Biochemist: The target is a tetracycline repressor-like C-terminal domain-containing protein from Eubacteriales: MFANYIKLAKSSMEVIEKGIEEGINSIEKIIVQGITEGIFFTGSPYQEAKAVYLATRVFIHPNSFEDPDRKQNIKSVVNLLIKGLKNSNK
The starting binder is an antibody Fv: VH: QVQLQQSGAELMKPGASVKISCKATGYTFTSYAMAWVKQRPGHGLEWIGEILIKKDRKNYNEKFKGKATFTADTSSNTAYMQLSSLTSEDSAVYYCARYDLRDRYLDYWGQGTTLTVSS VL: DIQMTQTTSSLSASLGDRVTISCRASQDIHKRLNWYQQKPDGTVKLLIYYTNNLYSGVPSRFSGSGSGTDYSLTISNLEQEDIATYFCQQYLSYPLTFGGGTKLEIK

Modelled complex:
């Protein structure tokens, strides 16, 4: 009984942790593709990917769906992040 | 088969400039970056920088800005690195290596070019 | 810059041995680590990418592991052709940096 519960709890935590890292990895690949195409600049694609991940997490929180400005706020945050990745401070 | 063929060994005087070539065959040259790596005798490997061939964009290690200059000729599938104002500290083996930006590794390396700078 | 440290500069082992080469990063590199082999003639080859993925054509006796700041390359059943210097390399951030290398010799 307890051993099975502990095993399930450990497996669930591992899936959650992999899900977050997989999300950051996916964003990192997009940033790296933009670097390849000459659109993005960064010294650390991973750190920028993590920043994008953290900055956008608020929009999946249940309370955010009650905000009538949600769509515009998503657009504004994404636009700021894209401008930062395109920064002409070469 | 992917192959990177570098130009031959160079013996240079201090203050001169040298241009090392790296000819690529067996893959689409513009689909990858080309990295340059320095190895001094008894030392590890130092990444000098890379050139993104398709967009002609260079990313230099700060330690080598002003020392190294990257170019590429897509008509001959050849990447170049020029080293200027040579000193004895520039004596090393220099490698070109294909950089896969998607998977983030250096999967094919040239044979190395030995540069000796002596007064 | 992220420093990569291979504290063992030289290592001797016998044919058939299992050998582990260590690599430490100055900060968490989130598994963005590759391993390269440099033969005595200077030939360099990629062995392992993203900590534990075997590059195409690399013998299965090579394996990688690690997380955070601590990483390892393991070679099982050493063969004569494994005489080489082994380098780790991080790609979390630019500049890309390599460990100092571990030279492997067969007794």
């Amino acid at each position: 009984m307890f051993a099975n519960y502990i095993k399930l709890a450990k497996s669930s935590m591992e899936v959650i942790e992999k899900g977050i890292e997989e999300g950051i990895n996916s964003i990192e690949k997009i940033i790296v593709q933009g670097i390849t195409e000459g659109i993005f600049f960064t010294g650390s694609p991973y750190q920028e990917a993590k920043a994008v991940y953290l900055a956008t997490r608020v929009f999946i929180h249940p309370n955010s769906f009650e905000d009538p400005d949600r769509k515009q706020n998503i657009k504004s945050v994404v636009n700021l992040l894209i401008k930062g990745l395109k920064n002409s401070n070469k | 088969q992917v192959q990177l063929q570098q130009s031959g060994a160079e013996l240079m005087k201090p203050g001169a400039s040298v241009k090392i070539s790296c000819k690529a065959t067996g893959y689409t040259f513009t689909s990858y970056a080309m990295a340059w790596v320095k190895q001094r005798p008894g030392h590890g490997l130092e990444w000098i920088g890379e050139i993104l061939i398709k967009k002609d964009r260079k990313n230099y290690n700060e330690k080598f800005k002003g020392k190294a200059t990257f170019t590429a000729d897509t008509s001959s599938n050849t990447a170049y690195m020029q080293l200027s104002s040579l000193t004895s500290e520039d004596s090393a083996v220099y490698y070109c290596a294909r950089y896969d930006l998607r998977d983030r590794y250096l999967d094919y390396w040239g044979q190395g070019t030995t540069l000796t700078v002596s007064s | 810059d992220i420093q990569m440290t291979q504290t063992t500069s030289s290592l001797s082992a016998s044919l058939g041995d299992r050998v582990t080469i260590s690599c430490r990063a100055s900060q968490d590199i989130h598994k963005r680590l590759n391993w390269y082999q440099q033969k005595p003639d200077g030939t360099v080859k990629l062995l392992i990418y993203y900590t534990n993925n075997l590059y195409s054509g690399v013998p299965s006796r090579f394996s990688g592991s690690g997380s955070g700041t601590d990483y390892s390359l393991t070679i099982s059943n050493l063969e004569q052709e494994d005489i080489a210097t082994y380098f780790c390399q991080q790609y979390l951030s630019y500049p890309l940096t390599f460990g100092g290398g571990t030279k492997l010799e067969i007794k």
Where do they meet?

Structural biologist: On a mostly helical surface with a loop around Gly43. All structures and binding outcomes here are predicted, not measured. Numbering is sequential along each chain; H: and L: mark the heavy and light chains, and unprefixed residues are the target's. Heavy-chain loops reach Glu28, Val32, Ile35 through Gly38, and Phe41. Light-chain loops meet Glu21, Asn25, Glu28, Gly43, Ser44 and Tyr46.

Biochemist: How does H:Lys55→Asp + L:Arg32→His affect the favourability of binding?

Structural biologist: Predicted favourability goes up, making this the running best. In CDR-H2, H:55 leaves Glu37 and only grazes Gly38. In CDR-L1, histidine gives up salt bridges to Glu21 and Glu28 and a hydrogen bond to Asn25, but hydrogen-bonds to Glu28 and stays against Tyr46. These contacts don't readily explain the gain.

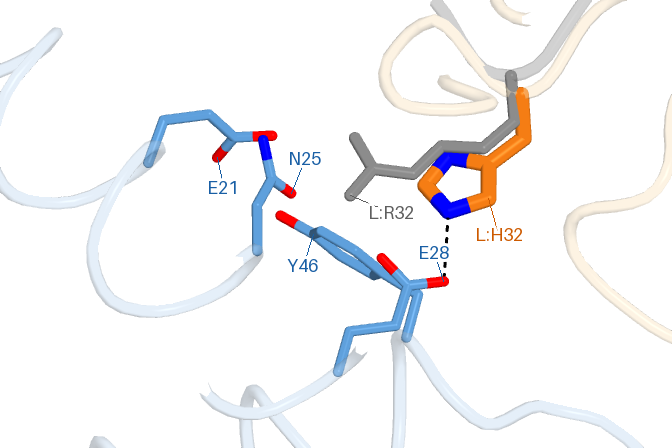
L:Arg32→His near Glu21, Asn25, Glu28 and Tyr46, with the old side chain gray, the new orange and target residues blue. Throughout, dashed lines are the polar contacts of just the one model drawn; the text goes by what most predictions agree on, which may be fewer bonds.

Biochemist: Does H:Arg57→Tyr enhance affinity over the running best?

Structural biologist: No, predicted affinity is diminished. This CDR-H2 position still rests on Phe41 and adds Lys90, so lost contact isn't the explanation.

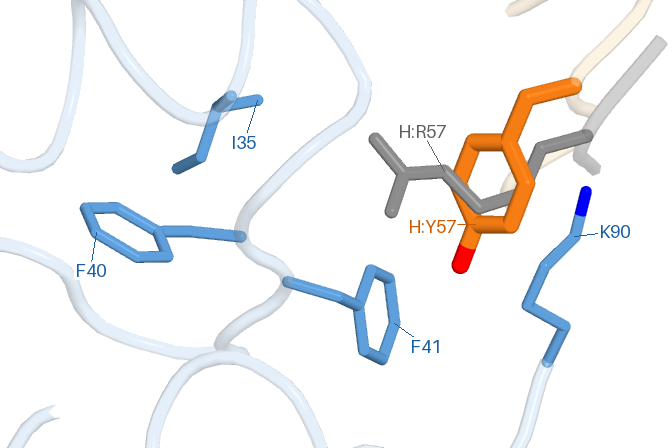
H:Arg57→Tyr near Ile35, Phe41 and Lys90.

Biochemist: Does H:Arg57→Phe + H:Arg102→Phe impair binding?

Structural biologist: Yes, modelled binding is impaired. H:Phe57 keeps Phe41 and reaches Asn89, while H:Asn59 also meets Phe41. In CDR-H3, H:102 trades a hydrogen bond to Gln33 for packing against Gln33 and Thr36. Either substitution could be responsible.

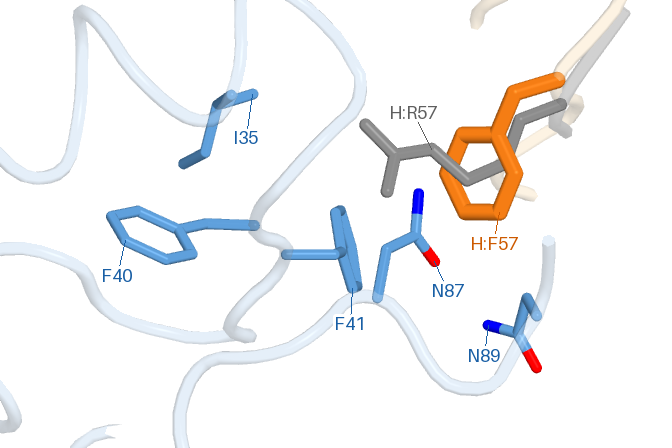
H:Arg57→Phe near Ile35, Phe41 and Asn89.

Biochemist: Is the H:Arg104→Asn variant a tighter or a looser binder?

Structural biologist: Far looser in the prediction, with no reliable placement on the target. This CDR-H3 arginine forms a salt bridge with Glu28 and lies against Val32. Short, neutral asparagine presumably supplies neither the reach nor the charge.

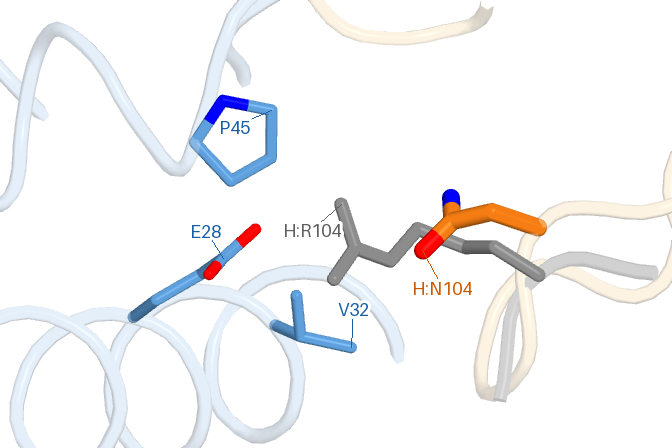
H:Arg104→Asn near Glu28, Val32 and Pro45.

Biochemist: Is H:Asp55→Thr + L:His30→Ile + L:Leu92→Gln likely to hurt?

Structural biologist: Yes, it is predicted to hurt badly, leaving the complex unresolved. In the running best, H:Asp55 hardly touches the target, but L:His30 hydrogen-bonds to Tyr46, and both it and CDR-L3's L:Leu92 pack against that ring. Isoleucine cannot make that bond and glutamine is less hydrophobic, though the effects aren't separable.

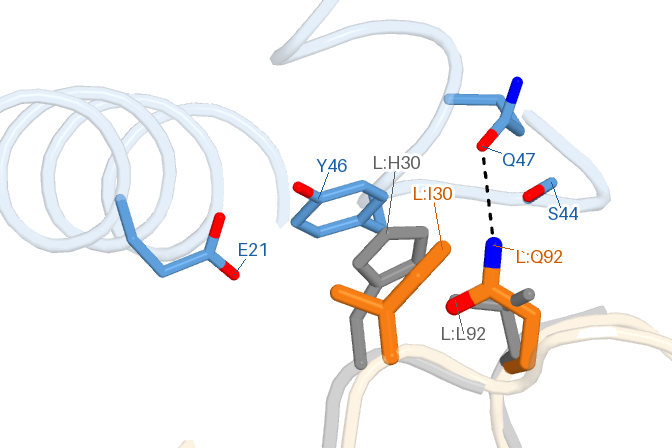
L:Leu92→Gln + L:His30→Ile near Glu21, Ser44, Tyr46 and Gln47.

Biochemist: Which direction does binding move with H:Arg104→Tyr + L:Leu92→Ile?

Structural biologist: Sharply downward in the model, which finds no convincing arrangement. Tyrosine cannot replace the Glu28 salt bridge. Beta-branched isoleucine might also disturb L:92's packing on Tyr46 or its backbone bond to Ser44.

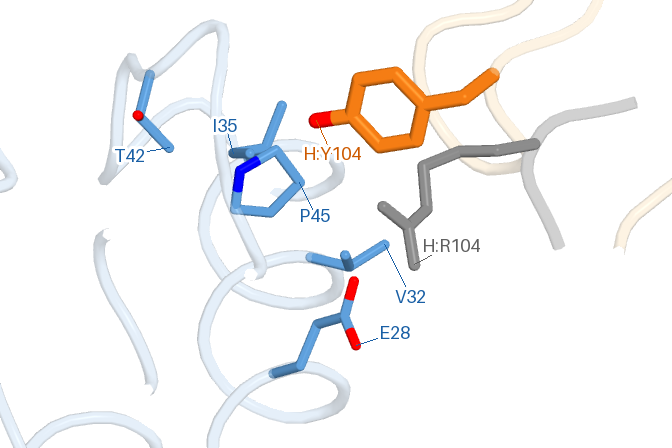
H:Arg104→Tyr near Glu28, Val32 and Pro45.

Biochemist: What does H:Arg57→Ile + H:Leu101→Gln + L:Tyr94→Arg do to the favourability of binding?

Structural biologist: It is predicted to be about unaffected, so the running best stands. Isoleucine keeps the Phe41 contact, and H:101 in CDR-H3 still only brushes Val32 and Thr36, now Ile35 too. L:94 keeps its hydrogen bond to Gly43, which joins two backbones and so plausibly accommodates different side chains.

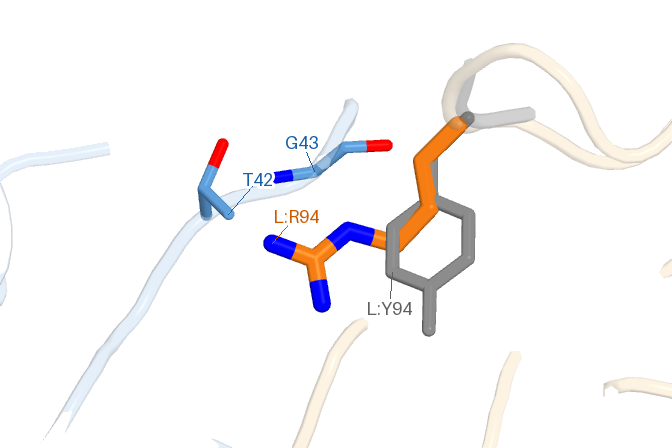
L:Tyr94→Arg near Thr42 and Gly43.

Biochemist: Does the H:Arg104→Met trial show enhanced affinity?

Structural biologist: No, computed affinity is diminished. Methionine settles against Pro45, losing Glu28 and Val32. A long, flexible side chain without the charge apparently isn't enough.

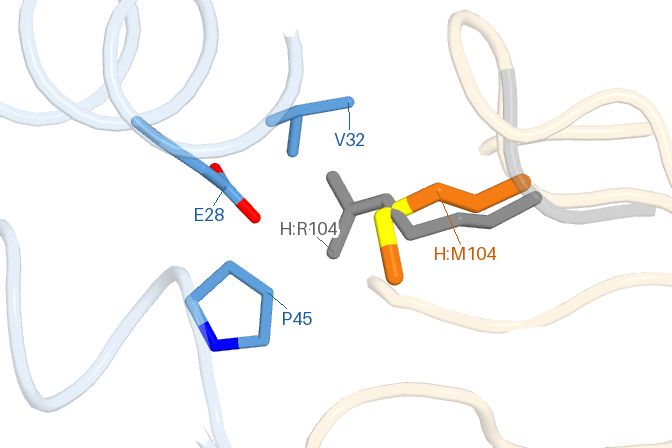
H:Arg104→Met near Glu28, Val32 and Pro45.

Biochemist: Does H:Leu101→Asp + L:Tyr94→Ser impair binding?

Structural biologist: Yes, predicted binding is severely impaired, and no dependable complex emerges. Leucine's contacts were light, but a charge beside Val32 and Thr36 could be costly to desolvate. Serine, replacing the tyrosine against Gly43, may contribute too.

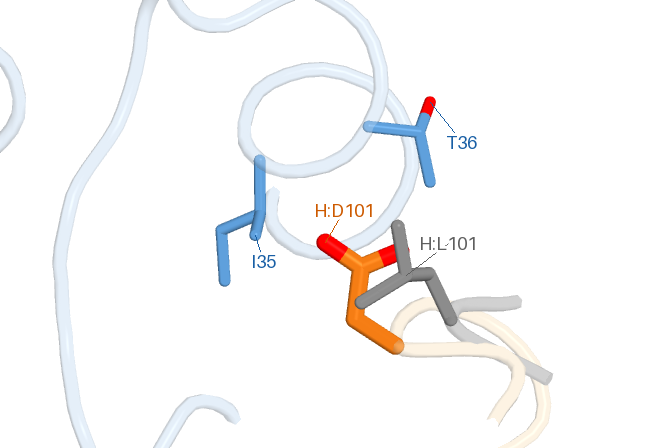
H:Leu101→Asp overlaid on the earlier design's pose, near Ile35 and Thr36.

Biochemist: Is H:Leu101→Thr + L:Leu92→Phe + L:Tyr94→Gln tighter or looser than the running best?

Structural biologist: Tighter, by prediction, and it becomes the running best. Threonine turns a glancing contact into a hydrogen bond with Thr36. Phenylalanine loses the backbone bond to Ser44 but lays its ring against Tyr46 and Gln47, while glutamine preserves the Gly43 bond. H:Arg102 also gains Thr36, and L:His30 bonds to Glu21. No single substitution can take the credit.

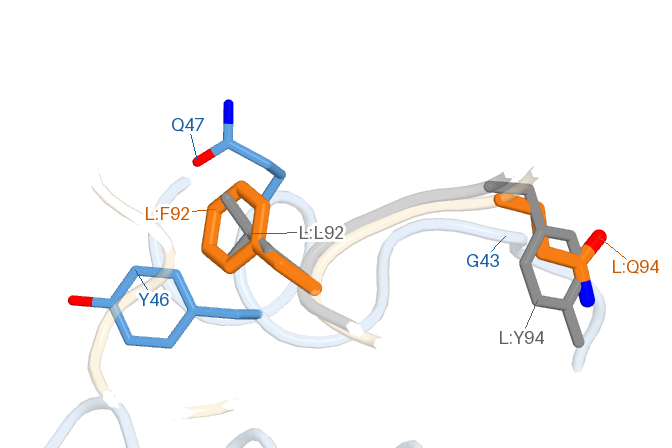
L:Leu92→Phe + L:Tyr94→Gln near Gly43, Tyr46 and Gln47.

Biochemist: Would H:Asn59→Tyr + L:His30→Asn hurt the interaction?

Structural biologist: Yes, it is expected to. H:59, previously without a steady contact, now meets Phe41. L:Asn30 stays against Tyr46 but loses histidine's hydrogen bonds to it and Glu21, which may outweigh that addition.

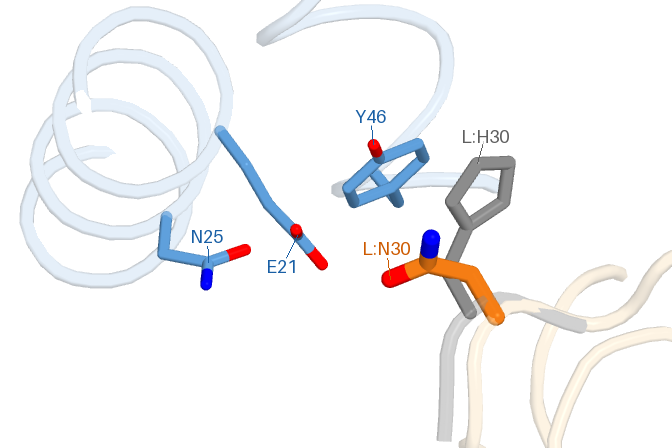
L:His30→Asn near Glu21, Asn25 and Tyr46.

Biochemist: Which way does binding move with H:Arg102→Leu?

Structural biologist: It stays about flat in the prediction, so arginine remains. Leucine keeps Thr36 and adds packing against Gln33, suggesting that charge is dispensable here.

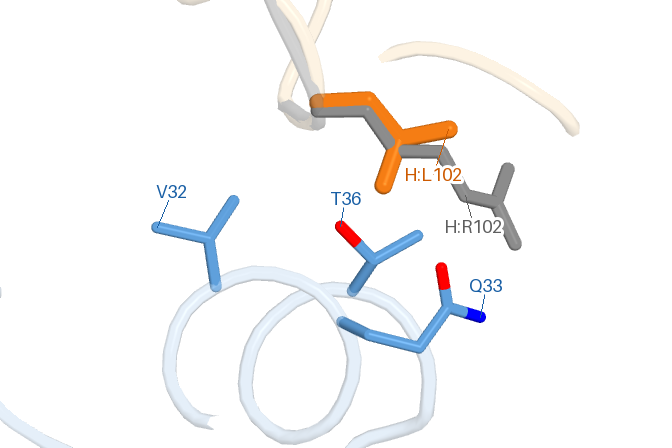
H:Arg102→Leu near Val32, Gln33 and Thr36.

Biochemist: How is binding affected by H:Arg104→Tyr + L:Phe92→Trp?

Structural biologist: Its predicted favourability drops steeply, and the antibody cannot be placed with confidence. The Glu28 salt bridge is again removed. Tryptophan might crowd Tyr46 and Gln47, but it isn't tested alone.

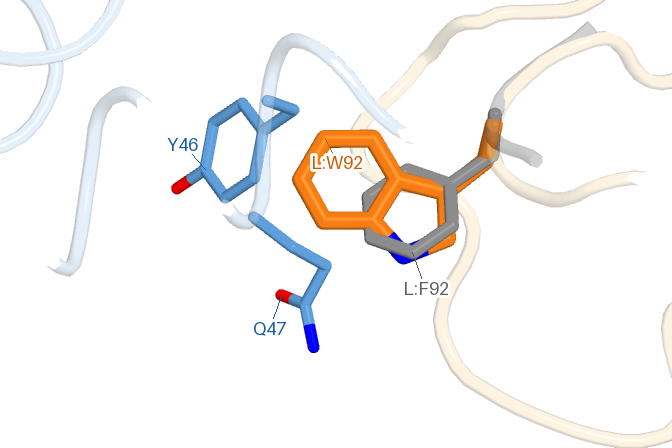
L:Phe92→Trp overlaid on the earlier design's pose, near Tyr46 and Gln47.

Biochemist: Does H:Arg57→Tyr + H:Asn59→Asp + H:Arg102→Gln enhance affinity?

Structural biologist: No, modelled affinity is greatly diminished. H:57 keeps Phe41 but loses the hydrogen bond that arginine makes to Ile35's backbone in the running best, and L:Ser93 leaves Ser44. H:Asp59 finds no steady partner, while H:Gln102 stays on Thr36 and bonds to it and Gln33. The contacts hardly account for so large a drop.

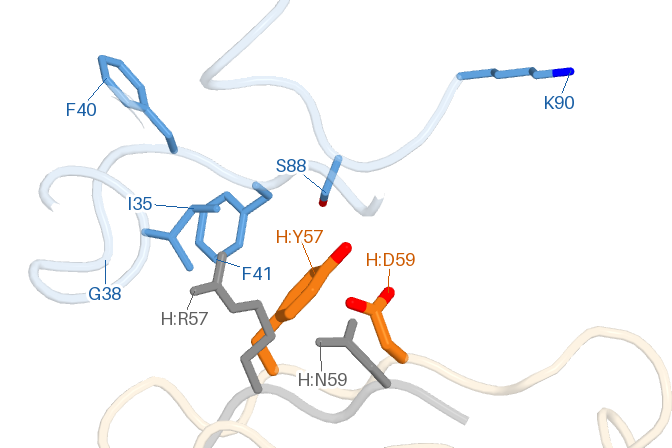
H:Arg57→Tyr + H:Asn59→Asp near Ile35, Gly38, Phe41 and Lys90.

Biochemist: Does H:Leu52→Phe impair binding?

Structural biologist: No, it improves predicted binding and is carried forward. In the running best, this CDR-H2 leucine only skims Ile35. The larger ring packs against it, probably burying more hydrophobic surface.

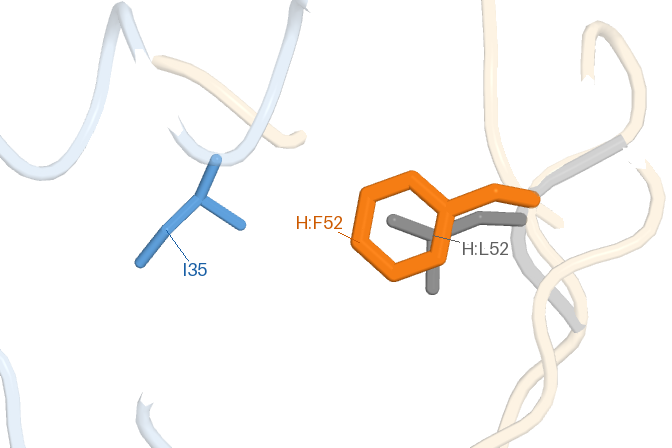
H:Leu52→Phe beside Ile35.

Biochemist: Is H:Arg102→Leu + H:Asp103→Glu tighter or looser?

Structural biologist: Neither; computed affinity roughly matches the running best, which stays. Leucine keeps Thr36 and replaces arginine's hydrogen bond to Gln33 with packing. Neither acid at H:103 holds a steady target contact.

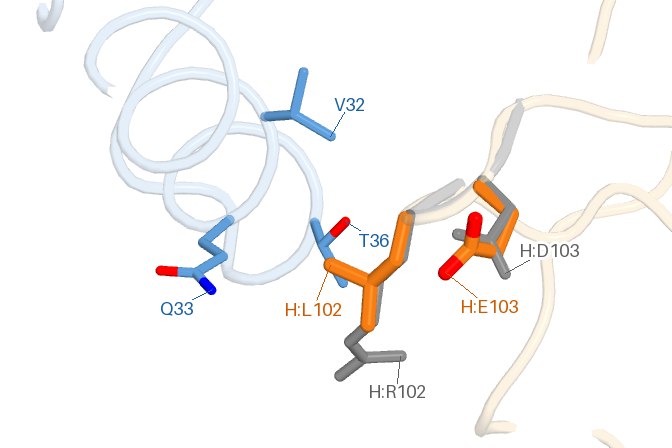
H:Arg102→Leu + H:Asp103→Glu near Val32, Gln33 and Thr36.

Biochemist: Is H:Arg57→Ser + L:His30→Asp + L:Tyr50→Thr likely to hurt?

Structural biologist: Yes, greatly, according to the prediction, which yields no trustworthy bound structure. Serine is probably too short for arginine's contacts with Ile35 and Phe41, and aspartate replaces Tyr46's histidine partner with a negative charge near Glu21. L:Tyr50, in CDR-L2, only grazed Asn25. The blame can't be apportioned.

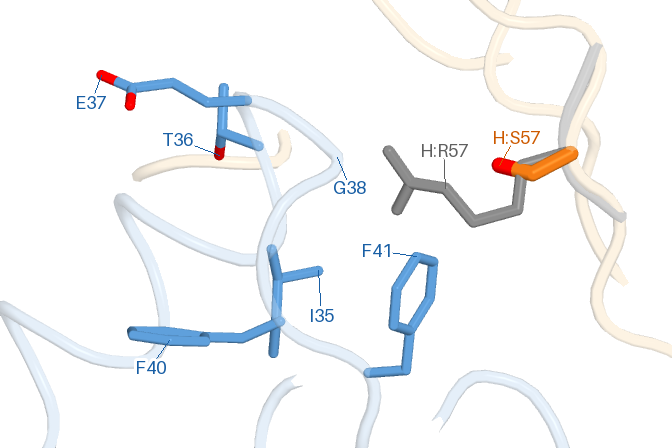
H:Arg57→Ser overlaid on the earlier design's pose, near Ile35, Gly38 and Phe41.

Biochemist: Which design is best overall?

Structural biologist: The one carrying H:Leu52→Phe + H:Lys55→Asp + H:Leu101→Thr + L:Arg32→His + L:Leu92→Phe + L:Tyr94→Gln. It is predicted to bind far better than the start, with a moderately confident interface.
Its sequence is: VH: QVQLQQSGAELMKPGASVKISCKATGYTFTSYAMAWVKQRPGHGLEWIGEIFIKDDRKNYNEKFKGKATFTADTSSNTAYMQLSSLTSEDSAVYYCARYDTRDRYLDYWGQGTTLTVSS VL: DIQMTQTTSSLSASLGDRVTISCRASQDIHKHLNWYQQKPDGTVKLLIYYTNNLYSGVPSRFSGSGSGTDYSLTISNLEQEDIATYFCQQYFSQPLTFGGGTKLEIK

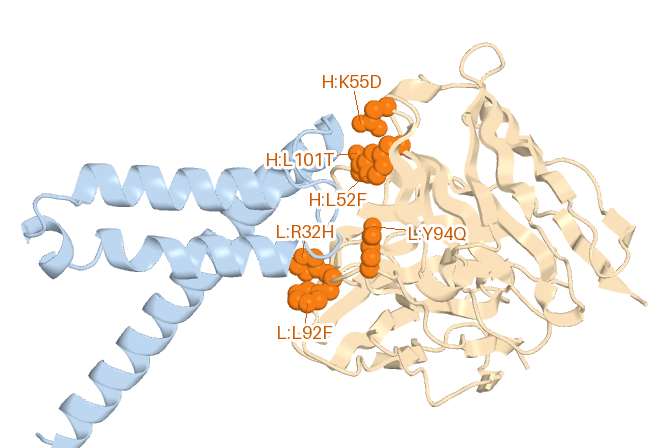
The final complex, with the target pale blue, the binder pale orange and side chains differing from the start as orange spheres.

Biochemist: What does this target want from a binder?

Structural biologist: The predictions favor arginine at H:104, pairing with Glu28 and covering Val32; every replacement tried fares worse. They favor phenylalanine at H:52 against Ile35, and arginine at H:57 by Phe41 and Ile35's backbone, although a variant with isoleucine holds level. Around Tyr46, they favor histidines at L:30 and L:32 and phenylalanine at L:92, and beside Thr36, a small hydrogen-bonding threonine at H:101, though these four are never changed alone. L:94 binds Gly43 through its backbone and seems to accept several side chains, while H:102 tolerates leucine. They argue against removing the charge at H:104 or putting tyrosine or phenylalanine at H:57 and, more tentatively, against aspartate at H:101 or L:30.